Side-chain swaps in a minibinder against an archaeal PRC-barrel protein

The surface covered by the binder comprised an exposed strand edge, a short helix near the N-terminus and a loop bearing a tryptophan. It belonged to a PRC-barrel domain-containing protein from an unclassified member of Candidatus Bathyarchaeota, and the sequence used may be one domain of that protein. All structures and binding effects described here were computed, and however plausible, they remain unmeasured predictions.

Target sequence: MFMRPSELEGKNVIETGGRILGTVSGIEFDLSSWKVTHLKVQLSYDSVESLGYKRPRLGRVEIKVPVDVVKAVSDVITIDKSIKDLRRPT

Starting binder, 85 residues: GALARLKALASAPEGKPPIALDEERRVRIDLRGREIVRKHPEIREAVAEILRELIEEARRSDAPPENKRVALEFLEEFLEVVENV

This is the structural model for those sequences.
């Protein structure tokens, strides 16, 4: 998954069930290896509760998604994880 | 170095800066950084300096060449974006 930052920003991230998880808001990379390790995904309104997060008073919920689970990058980004797989542990 | 500058940037007035250090030595880049810098132009030079230091550190690193190439592509494009706000 090697494309320009401007091409990634705001793309919808689609989970295995076909639902929109959210939109790409950022990336993370490791300072030791310099490897891009995660996408940062700003969750859609519906995904916040579905993943077990409380809605904040201000701002939005952003989660990290390992780049290793990205299946495809096109007009959208598809991942090899479902909402159930990404839900906060209880 | 870059770590010190990242810590200083964390006190930026917009709350969440466009480049930040995570707890596990990962650098987060907010891809909407142009808009953040446009709204808070006072942080532009600080963000640019962090990016220049990260680019230099990446170039000096012994990390795998593919990792460095990808990281540099993101860092260099982001620096260009920030400098042209």
């Amino acid at each position: 998954m090697f494309m320009r930052p401007s091409e990634l920003e705001g793309k919808n991230v689609i989970e295995t069930g076909g639902r929109i998880l959210g939109t790409v808001s950022g990336i993370e990379f490791d300072l030791s290896s310099w490897k891009v390790t995660h996408l940062k995904v700003q969750l859609s309104y519906d995904s916040v509760e579905s993943l077990g997060y409380k809605r904040p008073r201000l701002g939005r919920v952003e989660i990290k998604v390992p780049v290793d689970v990205v299946k495809a990058v096109s007009d959208v980004i598809t991942i090899d994880k479902s909402i159930k797989d990404l839900r906060r542990p209880t | 170095g870059a770590l010190a500058r990242l810590k200083a940037l964390a006190s930026a007035p917009e709350g969440k800066p466009p480049i930040a250090l995570d707890e596990e030595r990962r650098v987060r880049i907010d891809l909407r950084g142009r808009e953040i810098v446009r709204k808070h132009p006072e942080i532009r030079e600080a963000v640019a300096e962090i990016l220049r230091e990260l680019i230099e550190e990446a170039r000096r690193s012994d990390a795998p060449p593919e990792n460095k190439r990808v990281a540099l592509e993101f860092l260099e494009e982001f620096l260009e974006v920030v400098e042209n706000v």

In the starting model, the binder's second strand paired with the target's edge through backbone hydrogen bonds, from binder Val27 to target Phe29 and from binder Ile29 to target Ile27. Binder Leu31 and Phe74 lay against the target's short helix, while the binder's third and fourth helices surrounded target Trp34. This design served as the first lead. Each trial was built on the current lead and compared with it, and all swaps were in the binder.

Trial 1 combined Leu31 to Ala, Ala58 to Val and Asn67 to Glu. The variant was predicted to bind far less avidly than the current lead. It could not be placed reliably on the target, so its contacts were unknown. Binder Leu31 had covered target Pro5, Leu8, Glu9, Ser25 and Gly26, while Ala58 and Asn67 had both met target Trp34. Two parts of the interface were thus altered at once, and no single swap could be blamed.

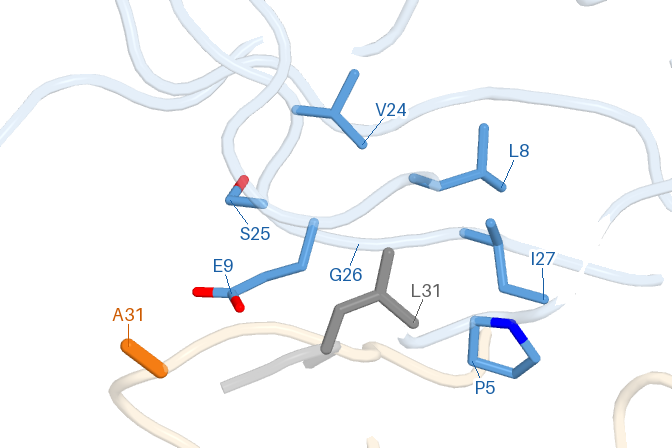
Leu31 to Ala, laid onto the earlier pose near target Pro5, Leu8, Glu9 and Ser25, with the old side chain gray, the new one orange and target residues blue. Here and below, any dashes link polar atoms that lie close in one sampled model; the text goes by what most predictions agree on, which may be fewer bonds.

Trial 2 changed Asp22 to Tyr, and the binder appeared to hold the target just as tightly in the model. The aspartate had sat near the like charge of target Glu28, which the tyrosine only grazed. Removing that possible repulsion brought no evident benefit.

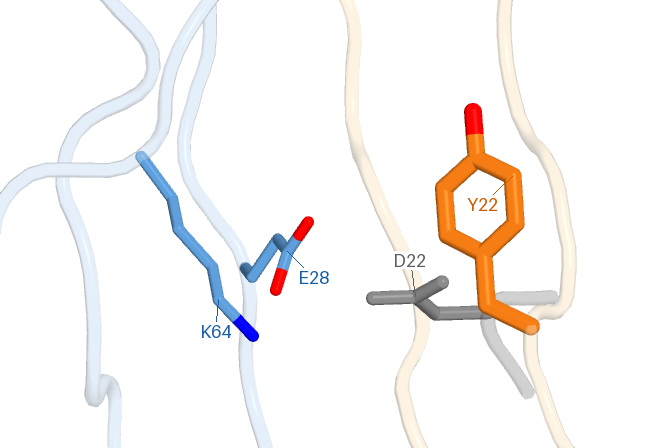
Asp22 to Tyr, with target Glu28 and Lys64.

Trial 3 made Leu21 to Asp, Arg25 to Lys and Ala58 to Val, which together weakened predicted affinity. Binder Lys25 kept the backbone hydrogen bond to target Leu31, but Asp21 gave up the leucine's light contact with that residue. Val58 still met target Trp34, although binder Leu54 and Glu57 no longer did. Looser enclosure of the ring, or a new charge in the binder's first strand, may have contributed.

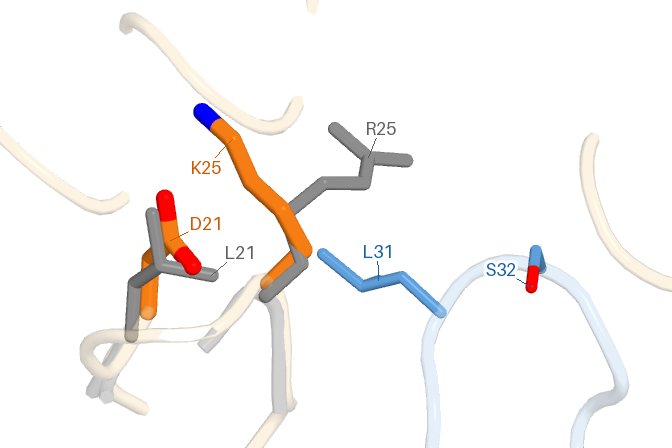
Arg25 to Lys and Leu21 to Asp, with target Leu31 and Ser32.

Trial 4 introduced Lys16 to His, Ala58 to Val and Glu77 to Ser. This variant was expected to bind about as well as the current lead. Binder salt bridges from Lys16 to target Glu62 and from Glu77 to target Arg4 disappeared, though Ser77 hydrogen-bonded to Arg4 and stayed against Pro5. Neither bridge seemed essential, and Val58, still touching target Trp34, was tolerated in this combination.

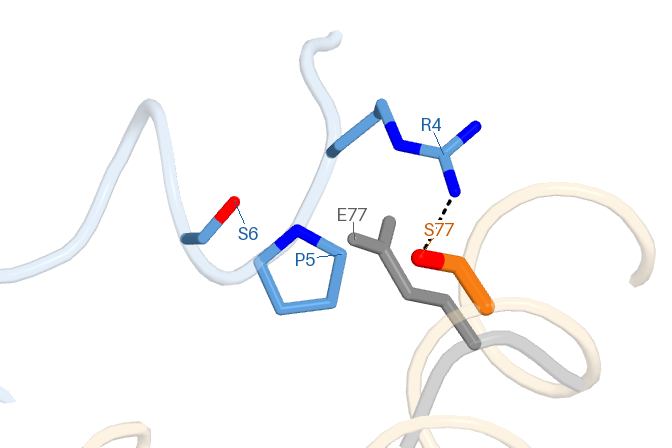
Glu77 to Ser, with target Arg4, Pro5 and Ser6.

With Glu57 to Met in trial 5, modelled binding was about as tight as before. Both side chains rested against target Trp34, suggesting that the contact relied on their shared aliphatic stem and did not require the acid group.

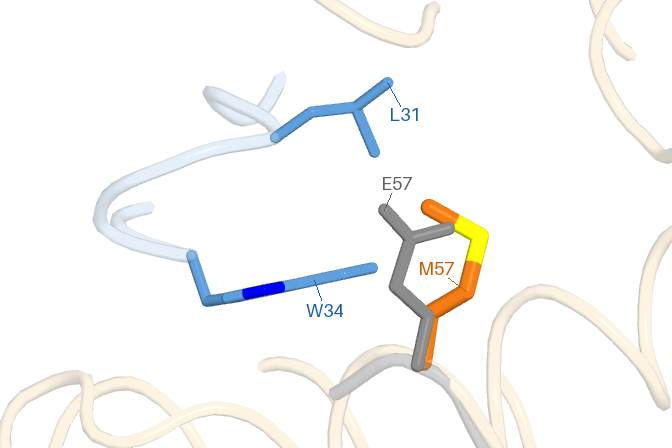
Glu57 to Met, with target Leu31 and Trp34.

Trial 6 joined Leu3 to Tyr, Ala58 to Glu and Phe74 to Met, and predicted affinity fell sharply. No dependable binding arrangement emerged. Binder Leu3 had made no lasting contact, but Ala58 had adjoined target Trp34, and Phe74 had covered target Pro5, Leu8 and Ile27. A charge beside the tryptophan or the loss of a rigid ring from that nonpolar patch could each have been costly.

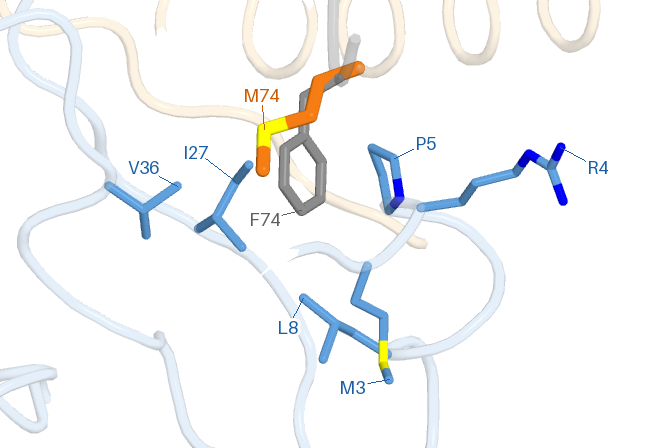
Phe74 to Met, with target Pro5, Leu8, Ile27 and their neighbours.

Trial 7 carried Glu24 to Gly, Leu31 to Phe and Glu56 to Arg. The variant was predicted to bind more avidly and became the current lead, with all three swaps carried forward. Binder Phe31, in the second helix, kept the leucine's contacts, including the backbone hydrogen bond to target Ser25, and also reached target Val24 and Ile27. Gly24 removed an acid from the vicinity of target Asp30, while Arg56 made no persistent contact. Broader coverage by the ring was a plausible contributor, but the swaps were not tested separately.

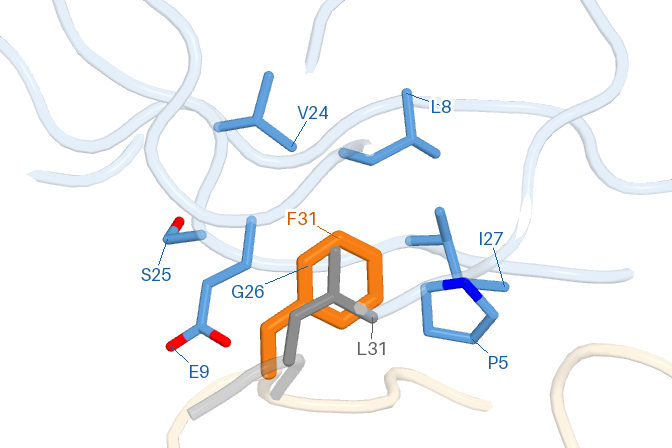
Leu31 to Phe, with target Pro5, Leu8, Glu9 and Val24 through Ile27.

With Ile29 to Leu in trial 8, the computed complex appeared just as tight. Either isomer made the backbone hydrogen bond to target Ile27 and lay against target Ile27 and Phe29, so the position of the branch seemed unimportant.

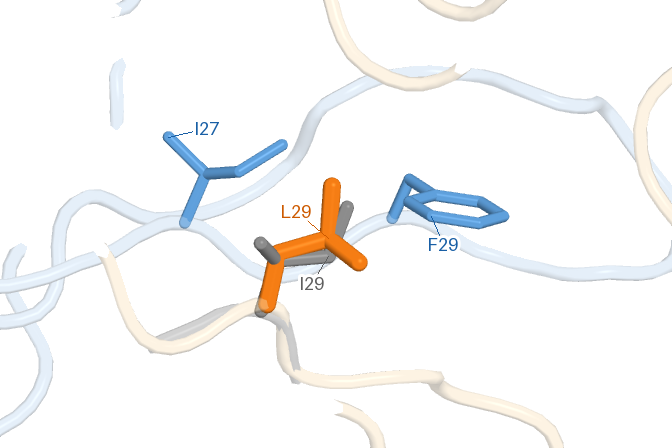
Ile29 to Leu, with target Ile27 and Phe29.

Trial 9 brought together Arg25 to Gly, Phe31 to Gln and Phe78 to Met, which greatly weakened predicted affinity. Binder Gly25 lost the backbone hydrogen bond to target Leu31. Gln31 hydrogen-bonded to the backbone of target Pro5 and touched Glu9, but gave up the bond to Ser25 and most of the ring's coverage. Position 78 had no stable target contact before or after. A polar amide may have suited the largely nonpolar patch poorly, although the other swaps could have shared the cost.

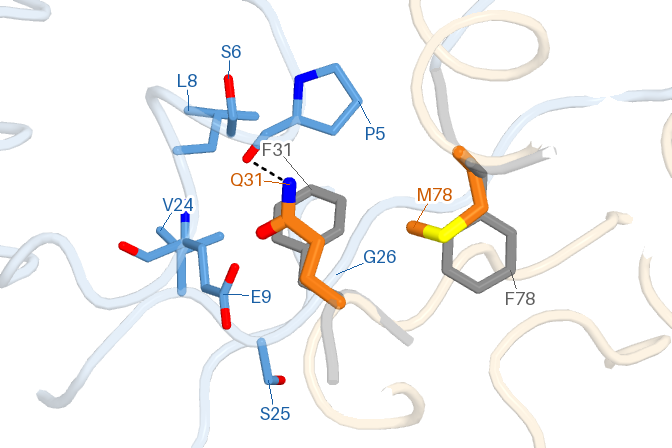
Phe31 to Gln and Phe78 to Met, with target Pro5, Leu8, Glu9 and Ser25.

Trial 10 comprised Asp22 to Asn, Arg28 to Glu and Phe31 to Ala. The variant was expected to bind about as well as the current lead. Binder Ala31 retained only the backbone hydrogen bond to target Ser25. Binder Asn22 exchanged a salt bridge with target Lys40 for a hydrogen bond to target Glu28, and the binder's new Glu28 formed salt bridges with target Lys40 and Lys64, despite lying near the target's own Glu28. These pairings may have offset the missing ring. A large residue at position 31 was therefore not indispensable.

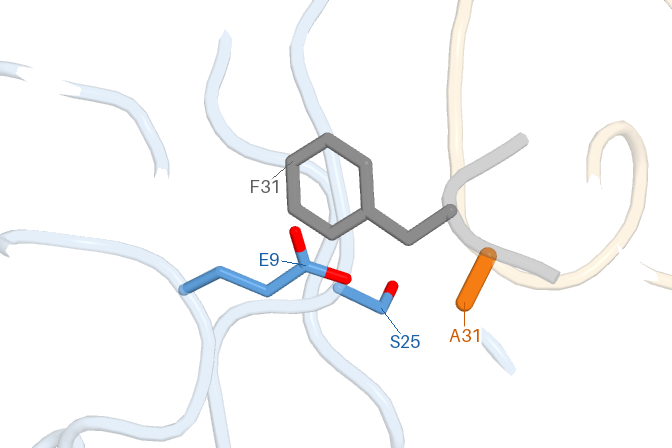
Phe31 to Ala, with the old binder laid onto the new pose beside target Glu9 and Ser25.

With Val70 to Asn in trial 11, the binder was predicted to grip the target more tightly, and this variant became the current lead. In the fourth helix, the valine had touched target Phe2, whereas the asparagine lay against Met3. Elsewhere, binder Arg32 and Arg34 gained salt bridges to target Glu62 and Glu9, respectively, while binder Asp22 lost its bridge to Lys40. The swap alone produced the gain, perhaps by letting the interface settle differently, since the amide itself showed no hydrogen bond to the target.

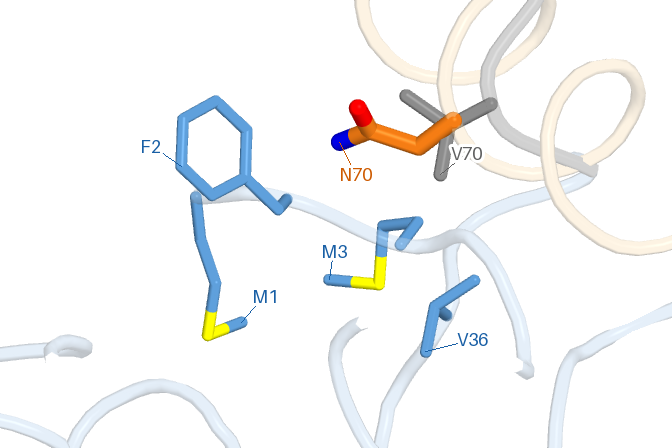
Val70 to Asn, with target Met1, Phe2, Met3 and Val36.

Trial 12, Glu57 to Arg, lowered predicted affinity. The arginine still rested on target Trp34, but the salt bridges from binder Arg32 and Arg34 were lost. Since methionine had been tolerated earlier, the positive charge was a more likely cause than removal of the acid, although the local contacts did not show why.

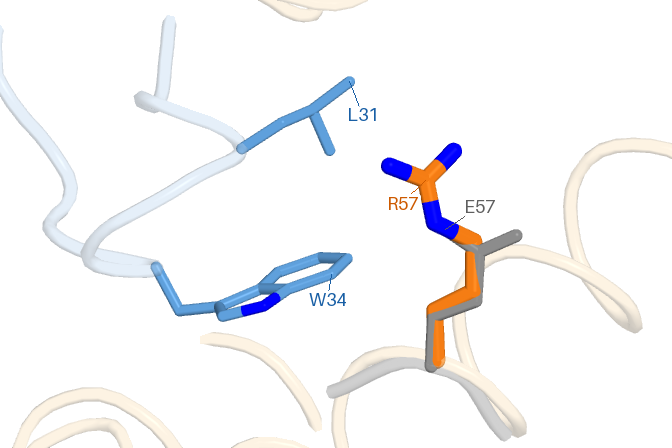
Glu57 to Arg, with target Leu31 and Trp34.

Trial 13 applied Ile29 to Leu to the current lead, and the variant was again predicted to bind about equally well. Leucine preserved the strand pairing and the contact with target Phe29, adding one with Ile27. The bridge from binder Arg32 to target Glu62 vanished without a net penalty.

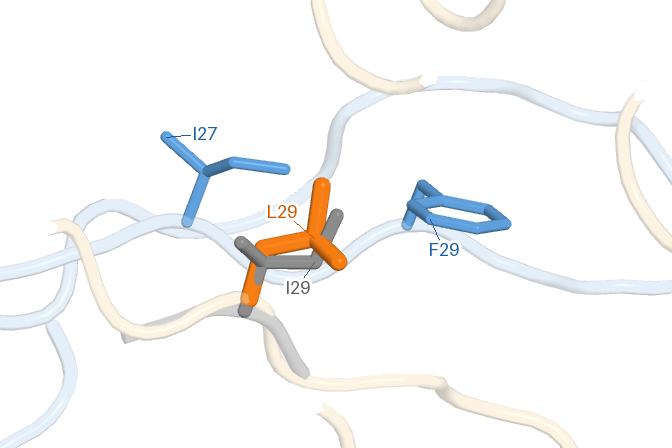
Ile29 to Leu, with target Ile27 and Phe29.

With Asp22 to Tyr in trial 14, modelled binding appeared less tight. The aspartate had been near target Glu28, whereas the tyrosine found no lasting partner, and binder Arg26 also lost contact with Glu28. The same swap had been neutral in trial 2, so its effect seemed to depend on the surrounding sequence, in a way the contacts did not clearly explain.

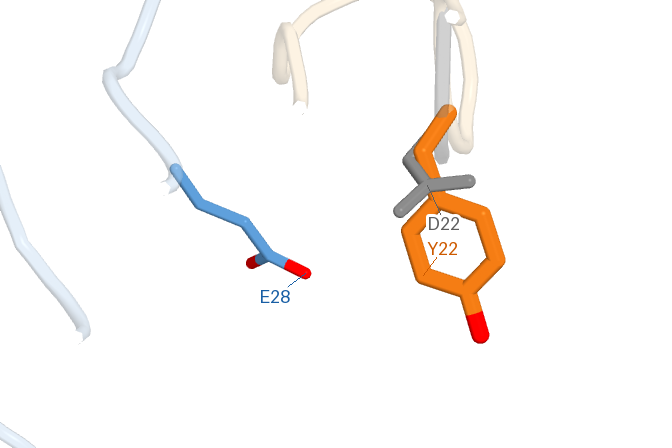
Asp22 to Tyr, with target Glu28.

Trial 15, Arg25 to Gly, left predicted affinity essentially unchanged. The backbone hydrogen bond to target Leu31 gave way to glancing contact with target Asp30 and Leu31. This suggested that the bond was dispensable and that the glycine alone had not caused the decline in trial 9.

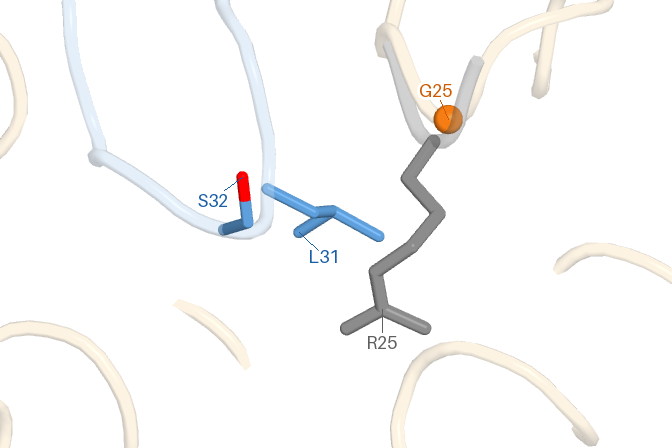
Arg25 to Gly, with target Leu31 and Ser32.

Trial 16 combined Lys7 to Arg, Arg25 to Gly and Ile29 to Leu, giving a variant expected to bind about as well as the current lead. Binder position 7 remained out of steady contact, Leu29 held its place on the target strand, and Gly25 this time kept the bond to target Leu31. Glycine could evidently make this main-chain interaction, though not consistently.

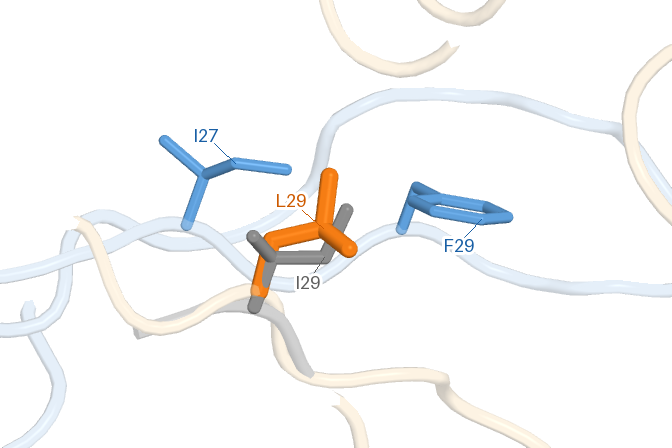
Ile29 to Leu, with target Ile27 and Phe29.

With Asn67 to Asp in trial 17, the binder was predicted to hold the target less tightly. The asparagine had hydrogen-bonded to the backbone of target Ser33 and touched Trp34 and Lys35. Aspartate gained a salt bridge to Lys35 but lost Ser33 and Trp34. The two side chains are almost the same size, so the likely difference was the amide's ability to donate a hydrogen bond, which a carboxylate lacks.

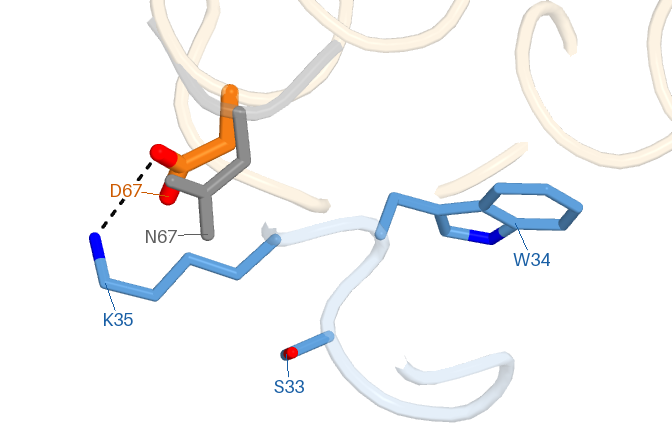
Asn67 to Asp, with target Ser33, Trp34 and Lys35.

Trial 18 made Asp30 to Asn, Glu57 to Ile and Asn67 to Glu, and predicted affinity dropped steeply. Binder Asn30 lost the aspartate's salt bridge to target Arg60, Ile57 stayed on target Trp34, and Glu67 retained only target Lys35. The salt bridges from binder Arg32 and Arg34 also disappeared. Blame could not be apportioned, but every variant with an acid at position 67 had fared worse than its parent.

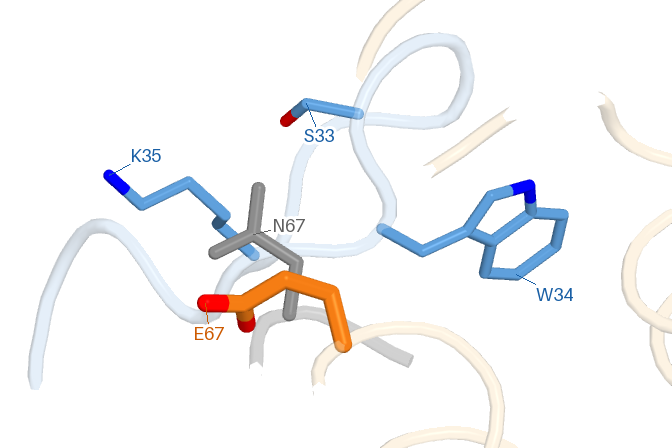
Asn67 to Glu, with target Ser33, Trp34 and Lys35.

The best design overall was that of trial 11, carrying Glu24 to Gly, Leu31 to Phe, Glu56 to Arg and Val70 to Asn. It was predicted to bind far better than the starting design, with a confidently modelled interface.

Final binder: GALARLKALASAPEGKPPIALDEGRRVRIDFRGREIVRKHPEIREAVAEILRELIREARRSDAPPENKRNALEFLEEFLEVVENV

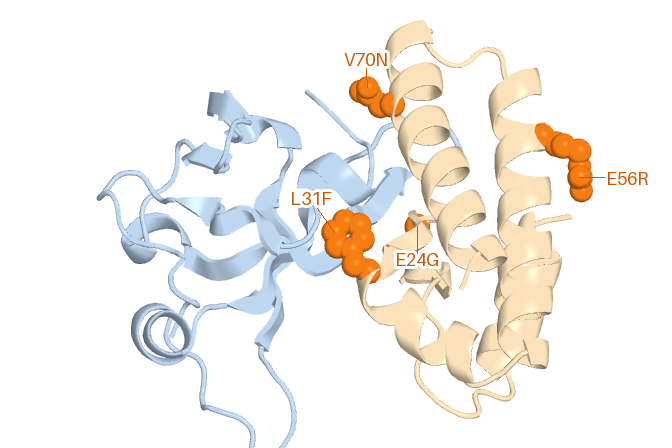
The whole final complex, with the target pale blue, the binder pale orange and side chains that differ from the start as orange spheres.

Taken together, the predictions favored a binder that paired with the target's strand edge and covered the nonpolar surfaces beside it. Binder Val27 and either Ile or Leu at position 29 supplied backbone hydrogen bonds and aliphatic contact with target Phe29. Phe31 and Phe74 covered target Pro5 and Leu8, although neither ring's contribution was isolated, and Ala31 was tolerated alongside new charge pairs. Around target Trp34, the favored arrangement comprised Leu54, Ala58, Ala71, Glu or Met at position 57, and the hydrogen-bond donor Asn67. Asn was preferred to Val at binder position 70, beside target Met3, while position 25 accepted glycine.

The predictions argued most directly against an acid at binder position 67, Arg at 57 and, in the final background, Tyr at 22. Gln31, Glu58 and Met74 were suspect only as members of unfavorable combinations. Several peripheral salt bridges came and went with little predicted effect, and a new one did not compensate for losing the backbone hydrogen bond and ring contact at the target's tryptophan loop.